Q: What are the target and the starting design?

A: The target is the type IV secretion protein Rhs, possibly just one domain of it, and the design is a 65-residue minibinder. All structures and binding effects here are computed, not measured, and may be mistaken.

Q: Here is the target: MRRVTALTLAIALLAGGVAAQTTREFDAQGRMTGRSDGTGDVRHFDAGGRLIGRSQTTGNTTRHFDSAGRAMGYSETHGAVTRHYDAAGRLTGSTDWHGNTARLRDAQGRSIGRIERHGDTWRRYDAQGRLVARGTGPAPNR

And here is the starting binder: ESEEHRRYKALAARALTRLTGKRVTMSDLRTMADEELSDTTTMYVFRYDLPDGRYYEVIIIVFYD

In silico complex, binder last:
């Protein structure tokens, strides 16, 4: 029989009737590391429910901001490939979706991992195939 | 519905009662998730709908040894 060793509780007030989507992310040990809410205008929260960033999509471009509203970078989507850039416009990586699998690459095009999705869940693996994160809701794009 | 699920649903209702100042019971909550994330972790998500269309979401993560 399993003994409970710890528990966390968080409460959020959300707008109903909006087509909002929530992604919840956990580390390999099952501890929540973050949450993201929204579509097109996404707010990112840490495990304690504090806002840590925001992402806004216009057309094929998604801009990323920290909690203070400072630009952190952006992503550009062309077909199945999304390229990620820092705030200075330097390529930092890419994500390439084929069906339910995304291949993640660094700025040099080397594989750094993948994301596999199945229904309402997803798993992220590193370049060695080790599980490094999992979650529920829409899969992340990086 | 397991005894653990009911325990955490009751906990969620109590937390919402404190937060809102109105009586919230387990029957007012909808379970949105009861998922074993790993051998050591279970997630519960409960939803409480307000008359104006907004809702509260209570997320409880339980860790085991």
């Amino acid at each position: 029989m399993r003994r409970v060793t710890a528990l966390t509780l968080a409460i959020a007030l959300l707008a109903g009737g909006v087509a909002a989507q929530t992604t919840r992310e956990f580390d390999a040990q099952g501890r929540m590391t973050g949450r993201s809410d929204g579509t097109g205008d996404v707010r990112h929260f840490d495990a304690g429910g504090r806002l840590i960033g925001r992402s806004q999509t216009t057309g094929n471009t998604t801009r990323h901001f920290d909690s203070a509203g400072r630009a952190m970078g952006y992503s550009e989507t062309h077909g199945a490939v999304t390229r990620h850039y820092d705030a200075a416009g330097r390529l930092t990586g890419s994500t390439d979706w084929h069906g339910n699998t995304a291949r993640l690459r660094d700025a040099q095009g080397r594989s750094i991992g993948r994301i596999e999705r199945h229904g309402d869940t997803w798993r992220r693996y590193d370049a060695q195939g080790r599980l490094v994160a999992r979650g529920t809701g829409p899969a992340p794009n990086r | 519905e397991s005894e653990e699920h009911r325990r955490y649903k009751a906990l969620a209702a109590r937390a919402l009662t404190r937060l809102t100042g109105k009586r919230v019971t387990m029957s007012d909550l909808r379970t949105m998730a009861d998922e074993e994330l790993s051998d050591t972790t279970t997630m519960y998500v409960f939803r409480y709908d307000l008359p104006d269309g907004r809702y509260y979401e209570v997320i409880i993560i339980v860790f085991y040894d």

How do they sit together?

A: The binder's third strand pairs backbone to backbone with the target's N-terminal stretch, from Arg3 to Gly16. Its helix covers target Leu7, Leu9 and Ile11, while its first two strands reach target Arg2, Phe26, Arg134 and Thr136. Each mutant alters the incumbent, the best binder so far.

Q: What does threonine in place of Ile61 do?

A: Ile61 makes a backbone hydrogen bond with target Thr8. The substitution is predicted to be helpful and is carried forward. That bond stays, and binder Glu35 gains a salt bridge to target Arg123. Threonine may suit because it keeps a strand-friendly branched shape while adding polarity.

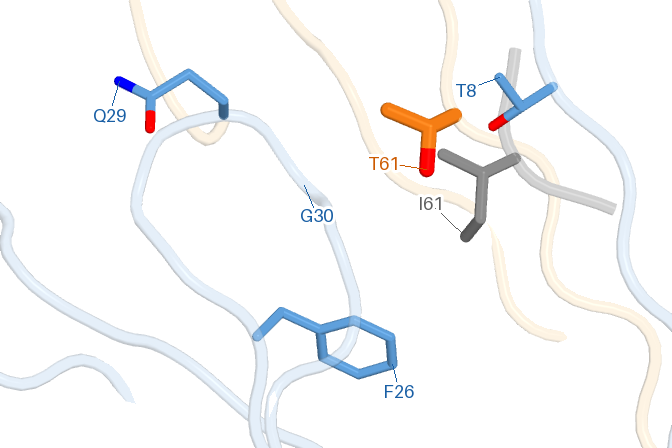
Threonine in place of Ile61 near target Thr8, Phe26, Gln29 and Gly30, with the old side chain gray, the new one orange and target residues blue. The close-ups each come from a single predicted structure, whose polar contacts are dashed; the text goes by what most predictions agree on, which may be fewer bonds.

Q: And lysine in place of Asp39?

A: This loop residue only grazes target Arg2. The swap is predicted to be harmless but no gain, so the incumbent stays. Lysine is just as remote, which probably explains why reversing the charge matters little.

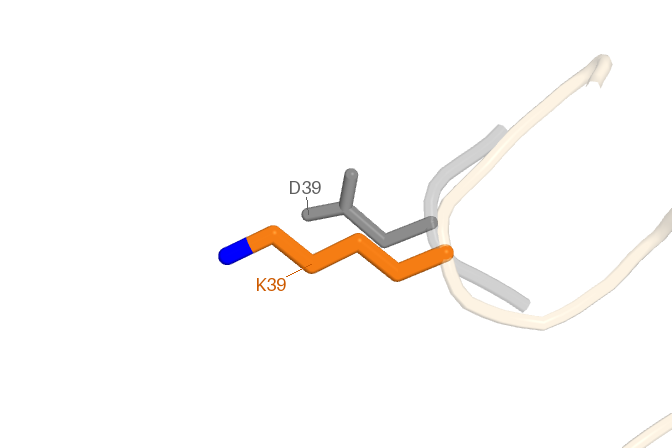
Lysine in place of Asp39, with no target residue near enough to draw.

Q: What about alanine in place of Leu11, tyrosine in place of Glu36 and phenylalanine in place of Tyr55?

A: Leu11 rests on target Leu9, Glu36 pairs with target Arg2, and Tyr55 lies against target Leu14 and Gly16. The set is predicted to be harmful and is dropped. Alanine loses contact and tyrosine gives up the salt bridge, while phenylalanine keeps its position's contacts. Either loss could be responsible.

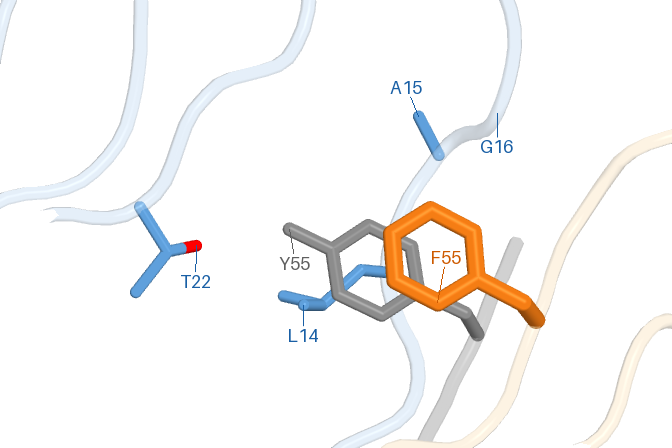
Phenylalanine in place of Tyr55, with target Leu14, Ala15, Gly16 and Thr22.

Q: And phenylalanine in place of Tyr55 alone?

A: Besides its packing, Tyr55 bonds to target Leu14 through the backbone. This is predicted to be harmless, leaving the incumbent unchanged. The ring covers target Leu14 through Gly16, so the hydroxyl seems dispensable, and the previous setback likely came from the other substitutions.

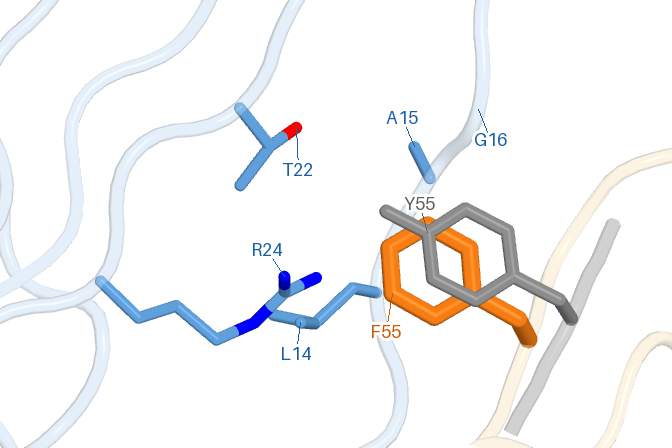
Phenylalanine in place of Tyr55, with target Leu14, Ala15, Gly16, Thr22 and Arg24.

Q: How about isoleucine in place of Ala33, threonine in place of Ile59 and tyrosine in place of Phe63?

A: Ala33 hardly reaches target Arg134 and Thr136, Ile59 touches target Phe26, and Phe63 sits on target Ala6. Together they are predicted to be helpful, and all are kept. Isoleucine now packs against Arg134 and Thr136, threonine retains Phe26, and tyrosine adds a hydrogen bond to target Gln29's backbone. Binder Arg30 also pairs with target Asp120. No single substitution can take the credit.

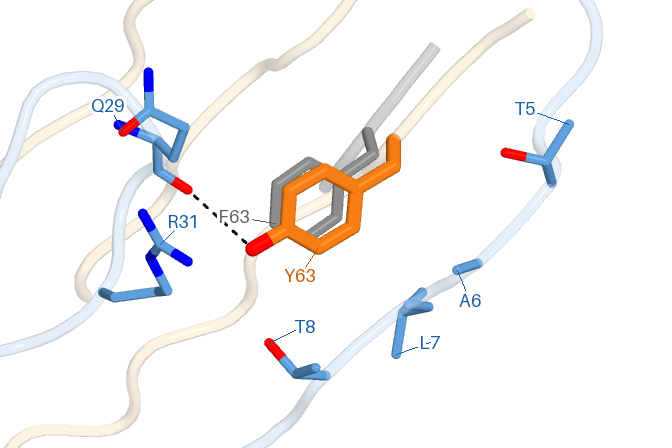
Tyrosine in place of Phe63, with target Thr5 through Thr8, Gln29 and Arg31.

Q: What happens with threonine in place of Glu35?

A: Glu35 forms salt bridges with target Arg123 and Arg134. The change is predicted to be very harmful and is discarded. Threonine only touches target Thr121, and binder Arg30 loses its bridge too. A short, neutral side chain presumably cannot hold the two arginines.

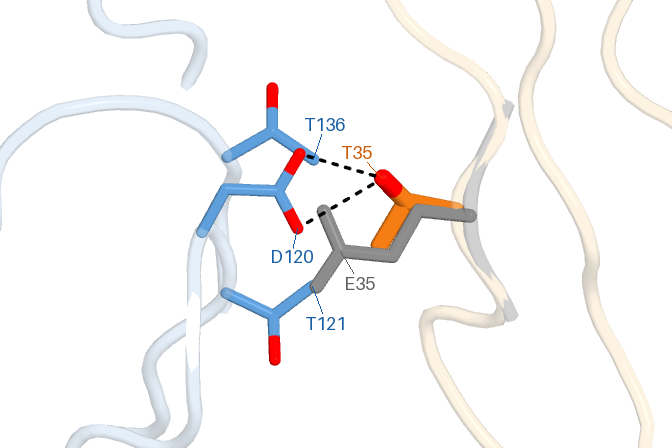
Threonine in place of Glu35 near target Asp120, Thr121 and Thr136, with the old binder overlaid on the new pose.

Q: And lysine in place of both Glu35 and Glu36, with glutamate in place of Leu37?

A: The glutamates pair with target arginines, and Leu37 lies on target Ala28 and Gln29. This mutant is predicted to be very harmful and is rejected. The pose shifts, positions 35 and 37 lose steady contact, and Lys36 sits near target Arg2. Charge repulsion plausibly contributes.

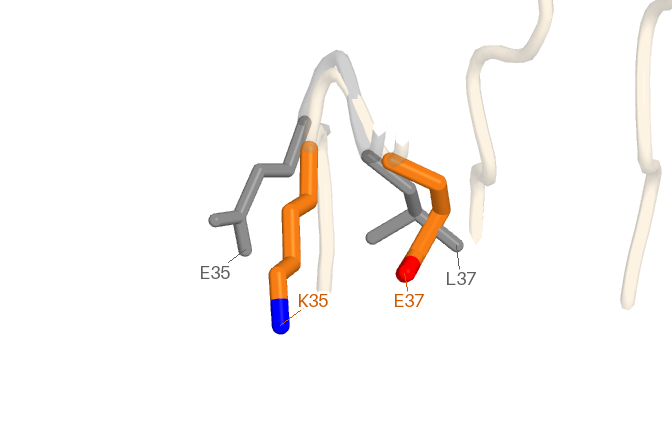
Glutamate in place of Leu37 and lysine in place of Glu35, with the old binder overlaid on the new pose and no target residue near enough to draw.

Q: What of lysine in place of Arg47?

A: Arg47 has no stable contact with the target. Lysine is predicted to be helpful and joins the incumbent. It forms a salt bridge with target Asp120. Since the charge is unchanged, the benefit may lie in how the smaller tip fits.

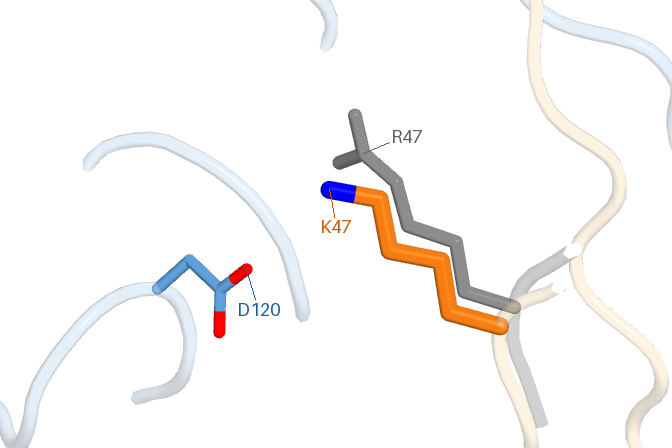
Lysine in place of Arg47, with target Asp120.

Q: Suppose lysine goes in place of Arg30, valine in place of Ile33 and arginine in place of Lys47?

A: Arg30 and Lys47 both pair with target Asp120, and Ile33 presses on target Thr121 and Arg134. The combination is predicted to be severely harmful and is not kept. Both bridges vanish and valine touches target Thr136 instead. Preserving charge is apparently not enough, though the smaller valine may share the blame.

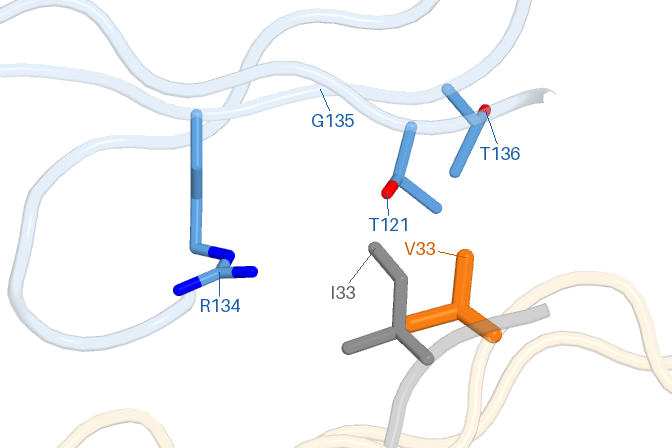
Valine in place of Ile33, with target Thr121, Arg134, Gly135 and Thr136.

Q: And tryptophan in place of Tyr55, aspartate in place of Glu57 and isoleucine in place of Val58?

A: Tyr55 covers target Leu14 through Gly16, Glu57 engages target Leu14, Arg24 and Thr136, and Val58 touches target Leu9 and Ile11. These are predicted to be very harmful, so the incumbent stands. Isoleucine keeps its contacts, but tryptophan retains only Leu14, and aspartate holds Arg24 while losing Leu14 and Thr136. Binder Gly53's backbone bond to target Gly16 goes too, suggesting that the strand pairing frays.

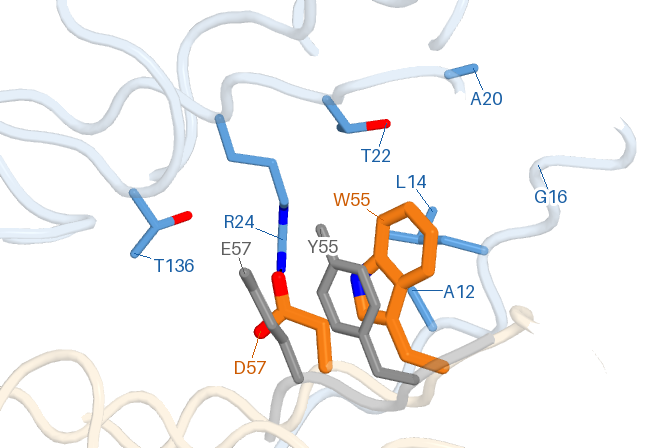
Aspartate in place of Glu57 and tryptophan in place of Tyr55, with target residues including Leu14, Gly16, Arg24 and Thr136.

Q: What does alanine in place of Ile33 do?

A: Ile33 sits against target Thr121 and Arg134. Going back is predicted to be very harmful, and isoleucine stays. Alanine makes no lasting contact, and neighboring binder Met32 loses target Thr121 and Thr136. Bulk here seems to support the whole patch.

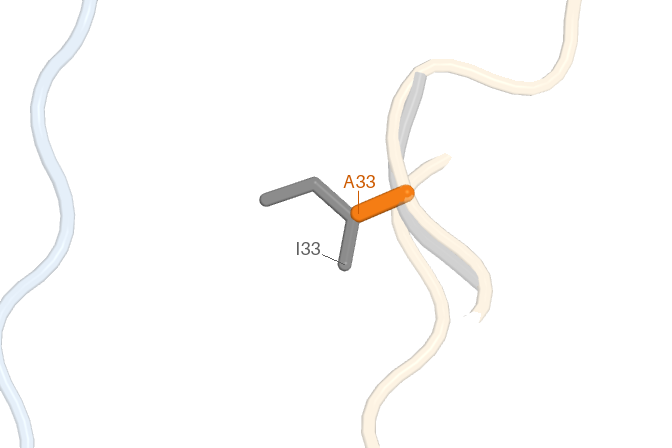
Alanine in place of Ile33, with the old binder overlaid on the new pose and no target residue near enough to draw.

Q: What if alanine in place of Ile33 comes with glutamate in place of Thr59 and lysine in place of Tyr63?

A: Ile33 has those same partners, Thr59 touches target Phe26, and Tyr63 bonds to target Gln29. This too is predicted to be very harmful and is dropped. Alanine touches only target Thr136, glutamate trades Phe26 for a bridge to target Arg24, and lysine loses the Gln29 bond. Alanine is already costly alone, so the others are hard to judge.

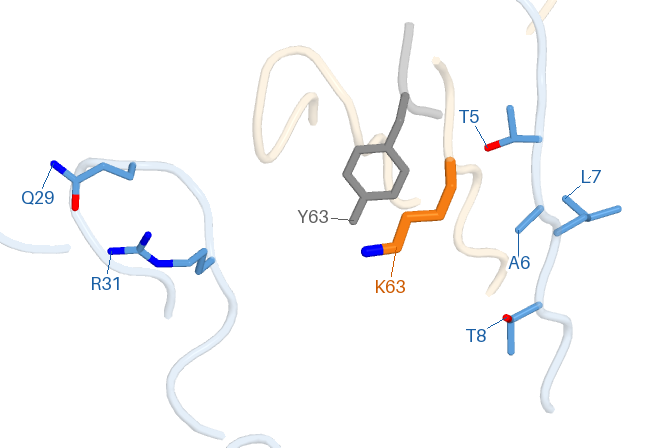
Lysine in place of Tyr63, with target Thr5 through Thr8, Gln29 and Arg31.

Q: How does arginine in place of Leu11 fare?

A: Leu11 reaches from the helix to target Leu7 and Leu9. Arginine is predicted to be helpful and is adopted. It keeps only Leu7, while binder Val45 picks up target Thr136. The contacts do not clearly explain the gain.

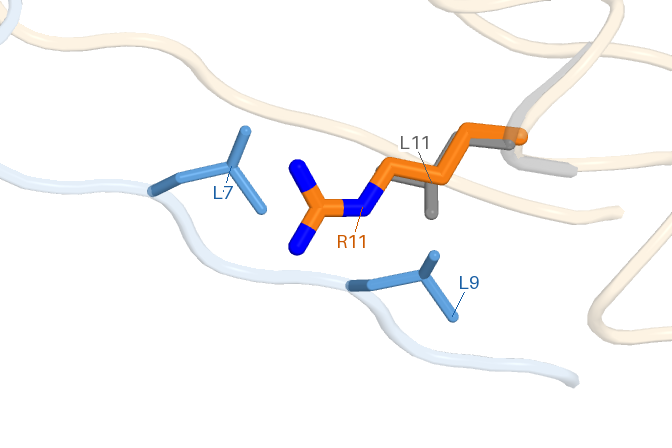
Arginine in place of Leu11, with target Leu7 and Leu9.

Q: And asparagine in place of Glu35?

A: Glu35 still bridges target Arg123 and Arg134. Replacing it is predicted to be highly harmful, so it remains. Asparagine turns to target Phe26 and Gly30, hydrogen bonding to the latter's backbone. As with threonine, the new contacts appear unable to replace a long, negative side chain.

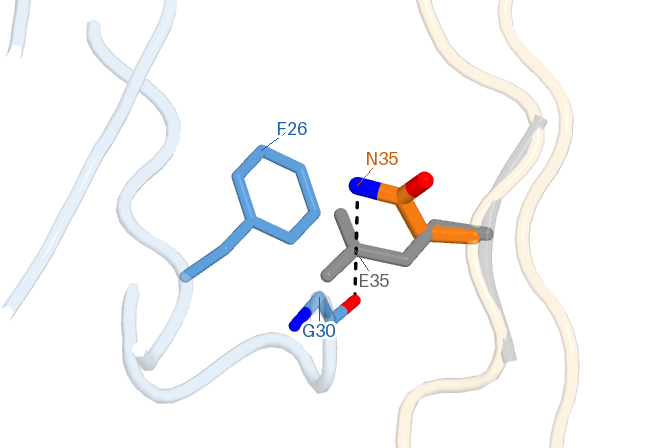
Asparagine in place of Glu35 near target Phe26 and Gly30, with the old binder overlaid on the new pose.

Q: What about leucine in place of Thr59?

A: Thr59 touches target Phe26 and pairs with target Ala10's backbone. Leucine is predicted to be very harmful and is rejected. Both contacts persist, but binder Thr41 and Tyr63 lose target Gln29. Perhaps the larger side chain nudges that loop away.

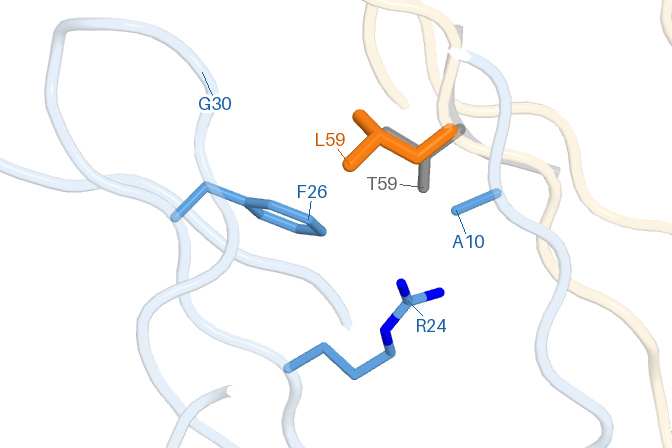
Leucine in place of Thr59, with target Ala10, Arg24, Phe26 and Gly30.

Q: And alanine in place of Thr59?

A: The starting contacts are again target Ala10 and Phe26. Alanine is likewise predicted to be very harmful, and threonine stays. It keeps both, although binder Thr41 and Val45 lose their partners. Size alone therefore cannot explain this position; threonine's branching near the backbone or its hydroxyl may matter.

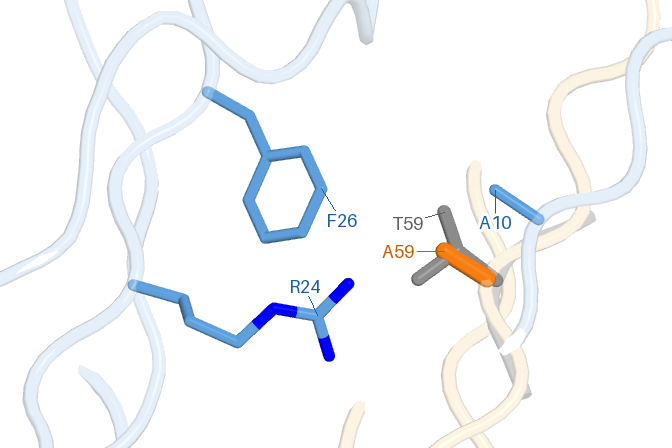
Alanine in place of Thr59, with target Ala10, Arg24 and Phe26.

Q: What follows from alanine in place of both Met32 and Leu50, with tryptophan in place of Glu57?

A: Met32 lies on target Asp120, Thr121 and Thr136, Leu50 skims target Leu13, and Glu57 holds target Arg24 and Thr136. The trio is predicted to be severely harmful and is discarded. No reliable binding arrangement emerges, so new contacts cannot be read. Lost packing and a lost salt bridge are both candidates.

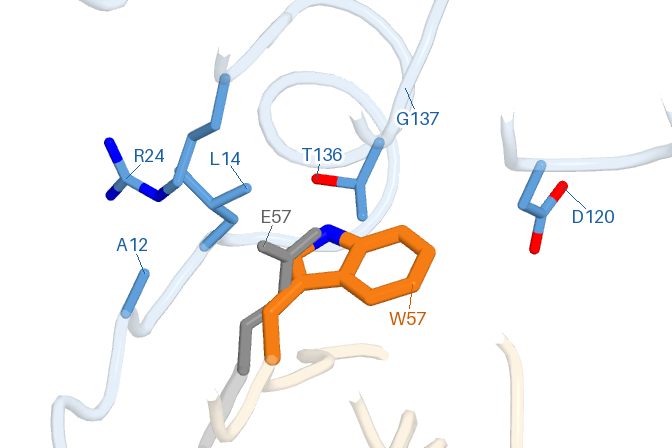
Tryptophan in place of Glu57, with target residues including Leu14, Arg24, Asp120 and Thr136.

Q: And valine in place of Met43?

A: Met43 spans target Phe26 and Arg134. Shortening it is predicted to be very harmful, so methionine is retained. Valine touches only target Gly30, and binder Ile33 shifts toward Phe26. Methionine's reach probably fills a space that valine cannot.

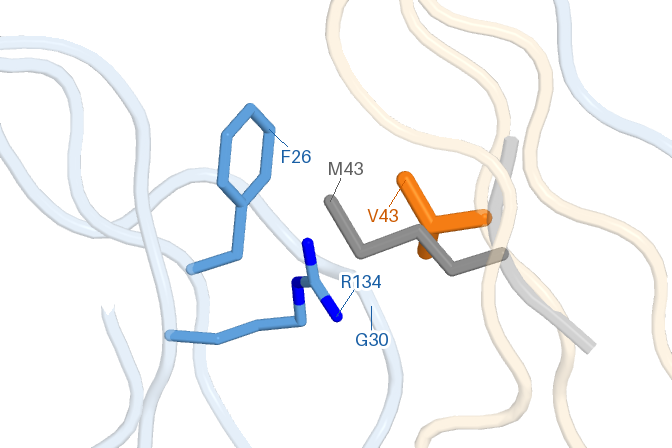
Valine in place of Met43, with target Phe26, Gly30 and Arg134.

Q: How about lysine in place of Tyr8, glutamine in place of Leu37 and isoleucine in place of Val58?

A: Tyr8 touches target Leu7, Leu37 touches target Ala28, and Val58 touches target Leu9 and Ile11. The mutant is predicted to be very harmful and is set aside. Lysine and isoleucine keep those partners, but glutamine moves to target Leu131 and Arg134, and binder Thr59 loses target Phe26. The cause cannot be pinned on one substitution.

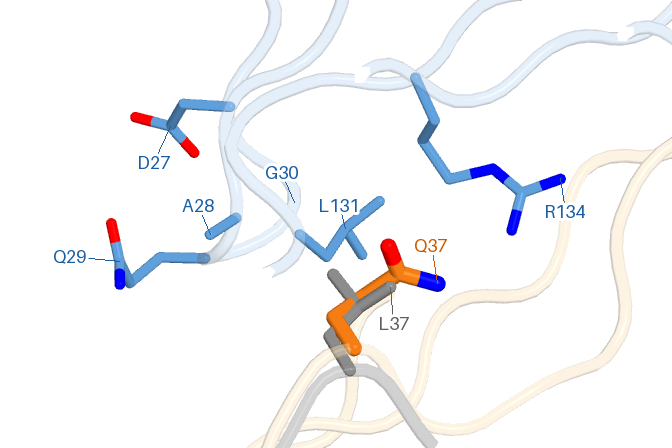
Glutamine in place of Leu37, with target Asp27 through Gly30, Leu131 and Arg134.

Q: Which design comes out best?

A: The incumbent carrying Arg11, Ile33, Lys47, Thr59, Thr61 and Tyr63 is predicted to be far better than the start, with a confidently modelled interface. Its sequence is: ESEEHRRYKARAARALTRLTGKRVTMSDLRTMIDEELSDTTTMYVFKYDLPDGRYYEVTITVYYD

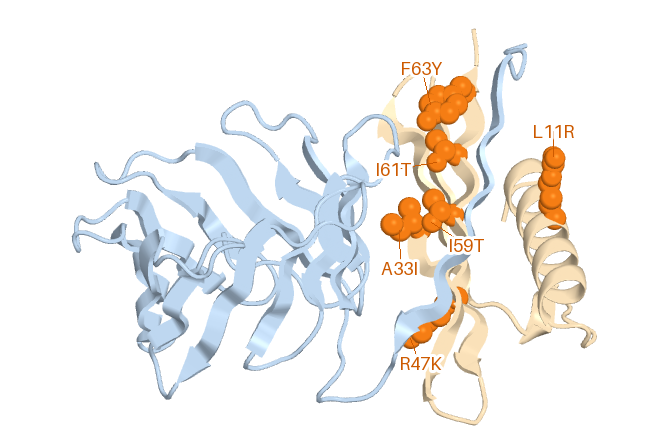
The whole final complex, with the target pale blue, the binder pale orange and side chains that differ from the start as orange spheres.

Q: What does this target want from a binder?

A: The predictions favor an unbroken strand pairing along the target's N-terminal stretch, with hydrophobic cover for its Leu7, Leu9 and Ile11. On the binder's pairing strand, they favor tyrosine or phenylalanine at 55 and threonine at 59 and 61; Glu57 and Tyr63 add polar contacts, though neither is changed alone. Elsewhere in the binder, they favor Glu35 facing target Arg123 and Arg134, Lys47 alongside Arg30 at target Asp120, bulky Ile33, long Met43 and arginine at 11. They argue against removing the charge at 35, shrinking 33 or 43, putting leucine or alanine at 59, and probably against facing the target's arginines with lysines.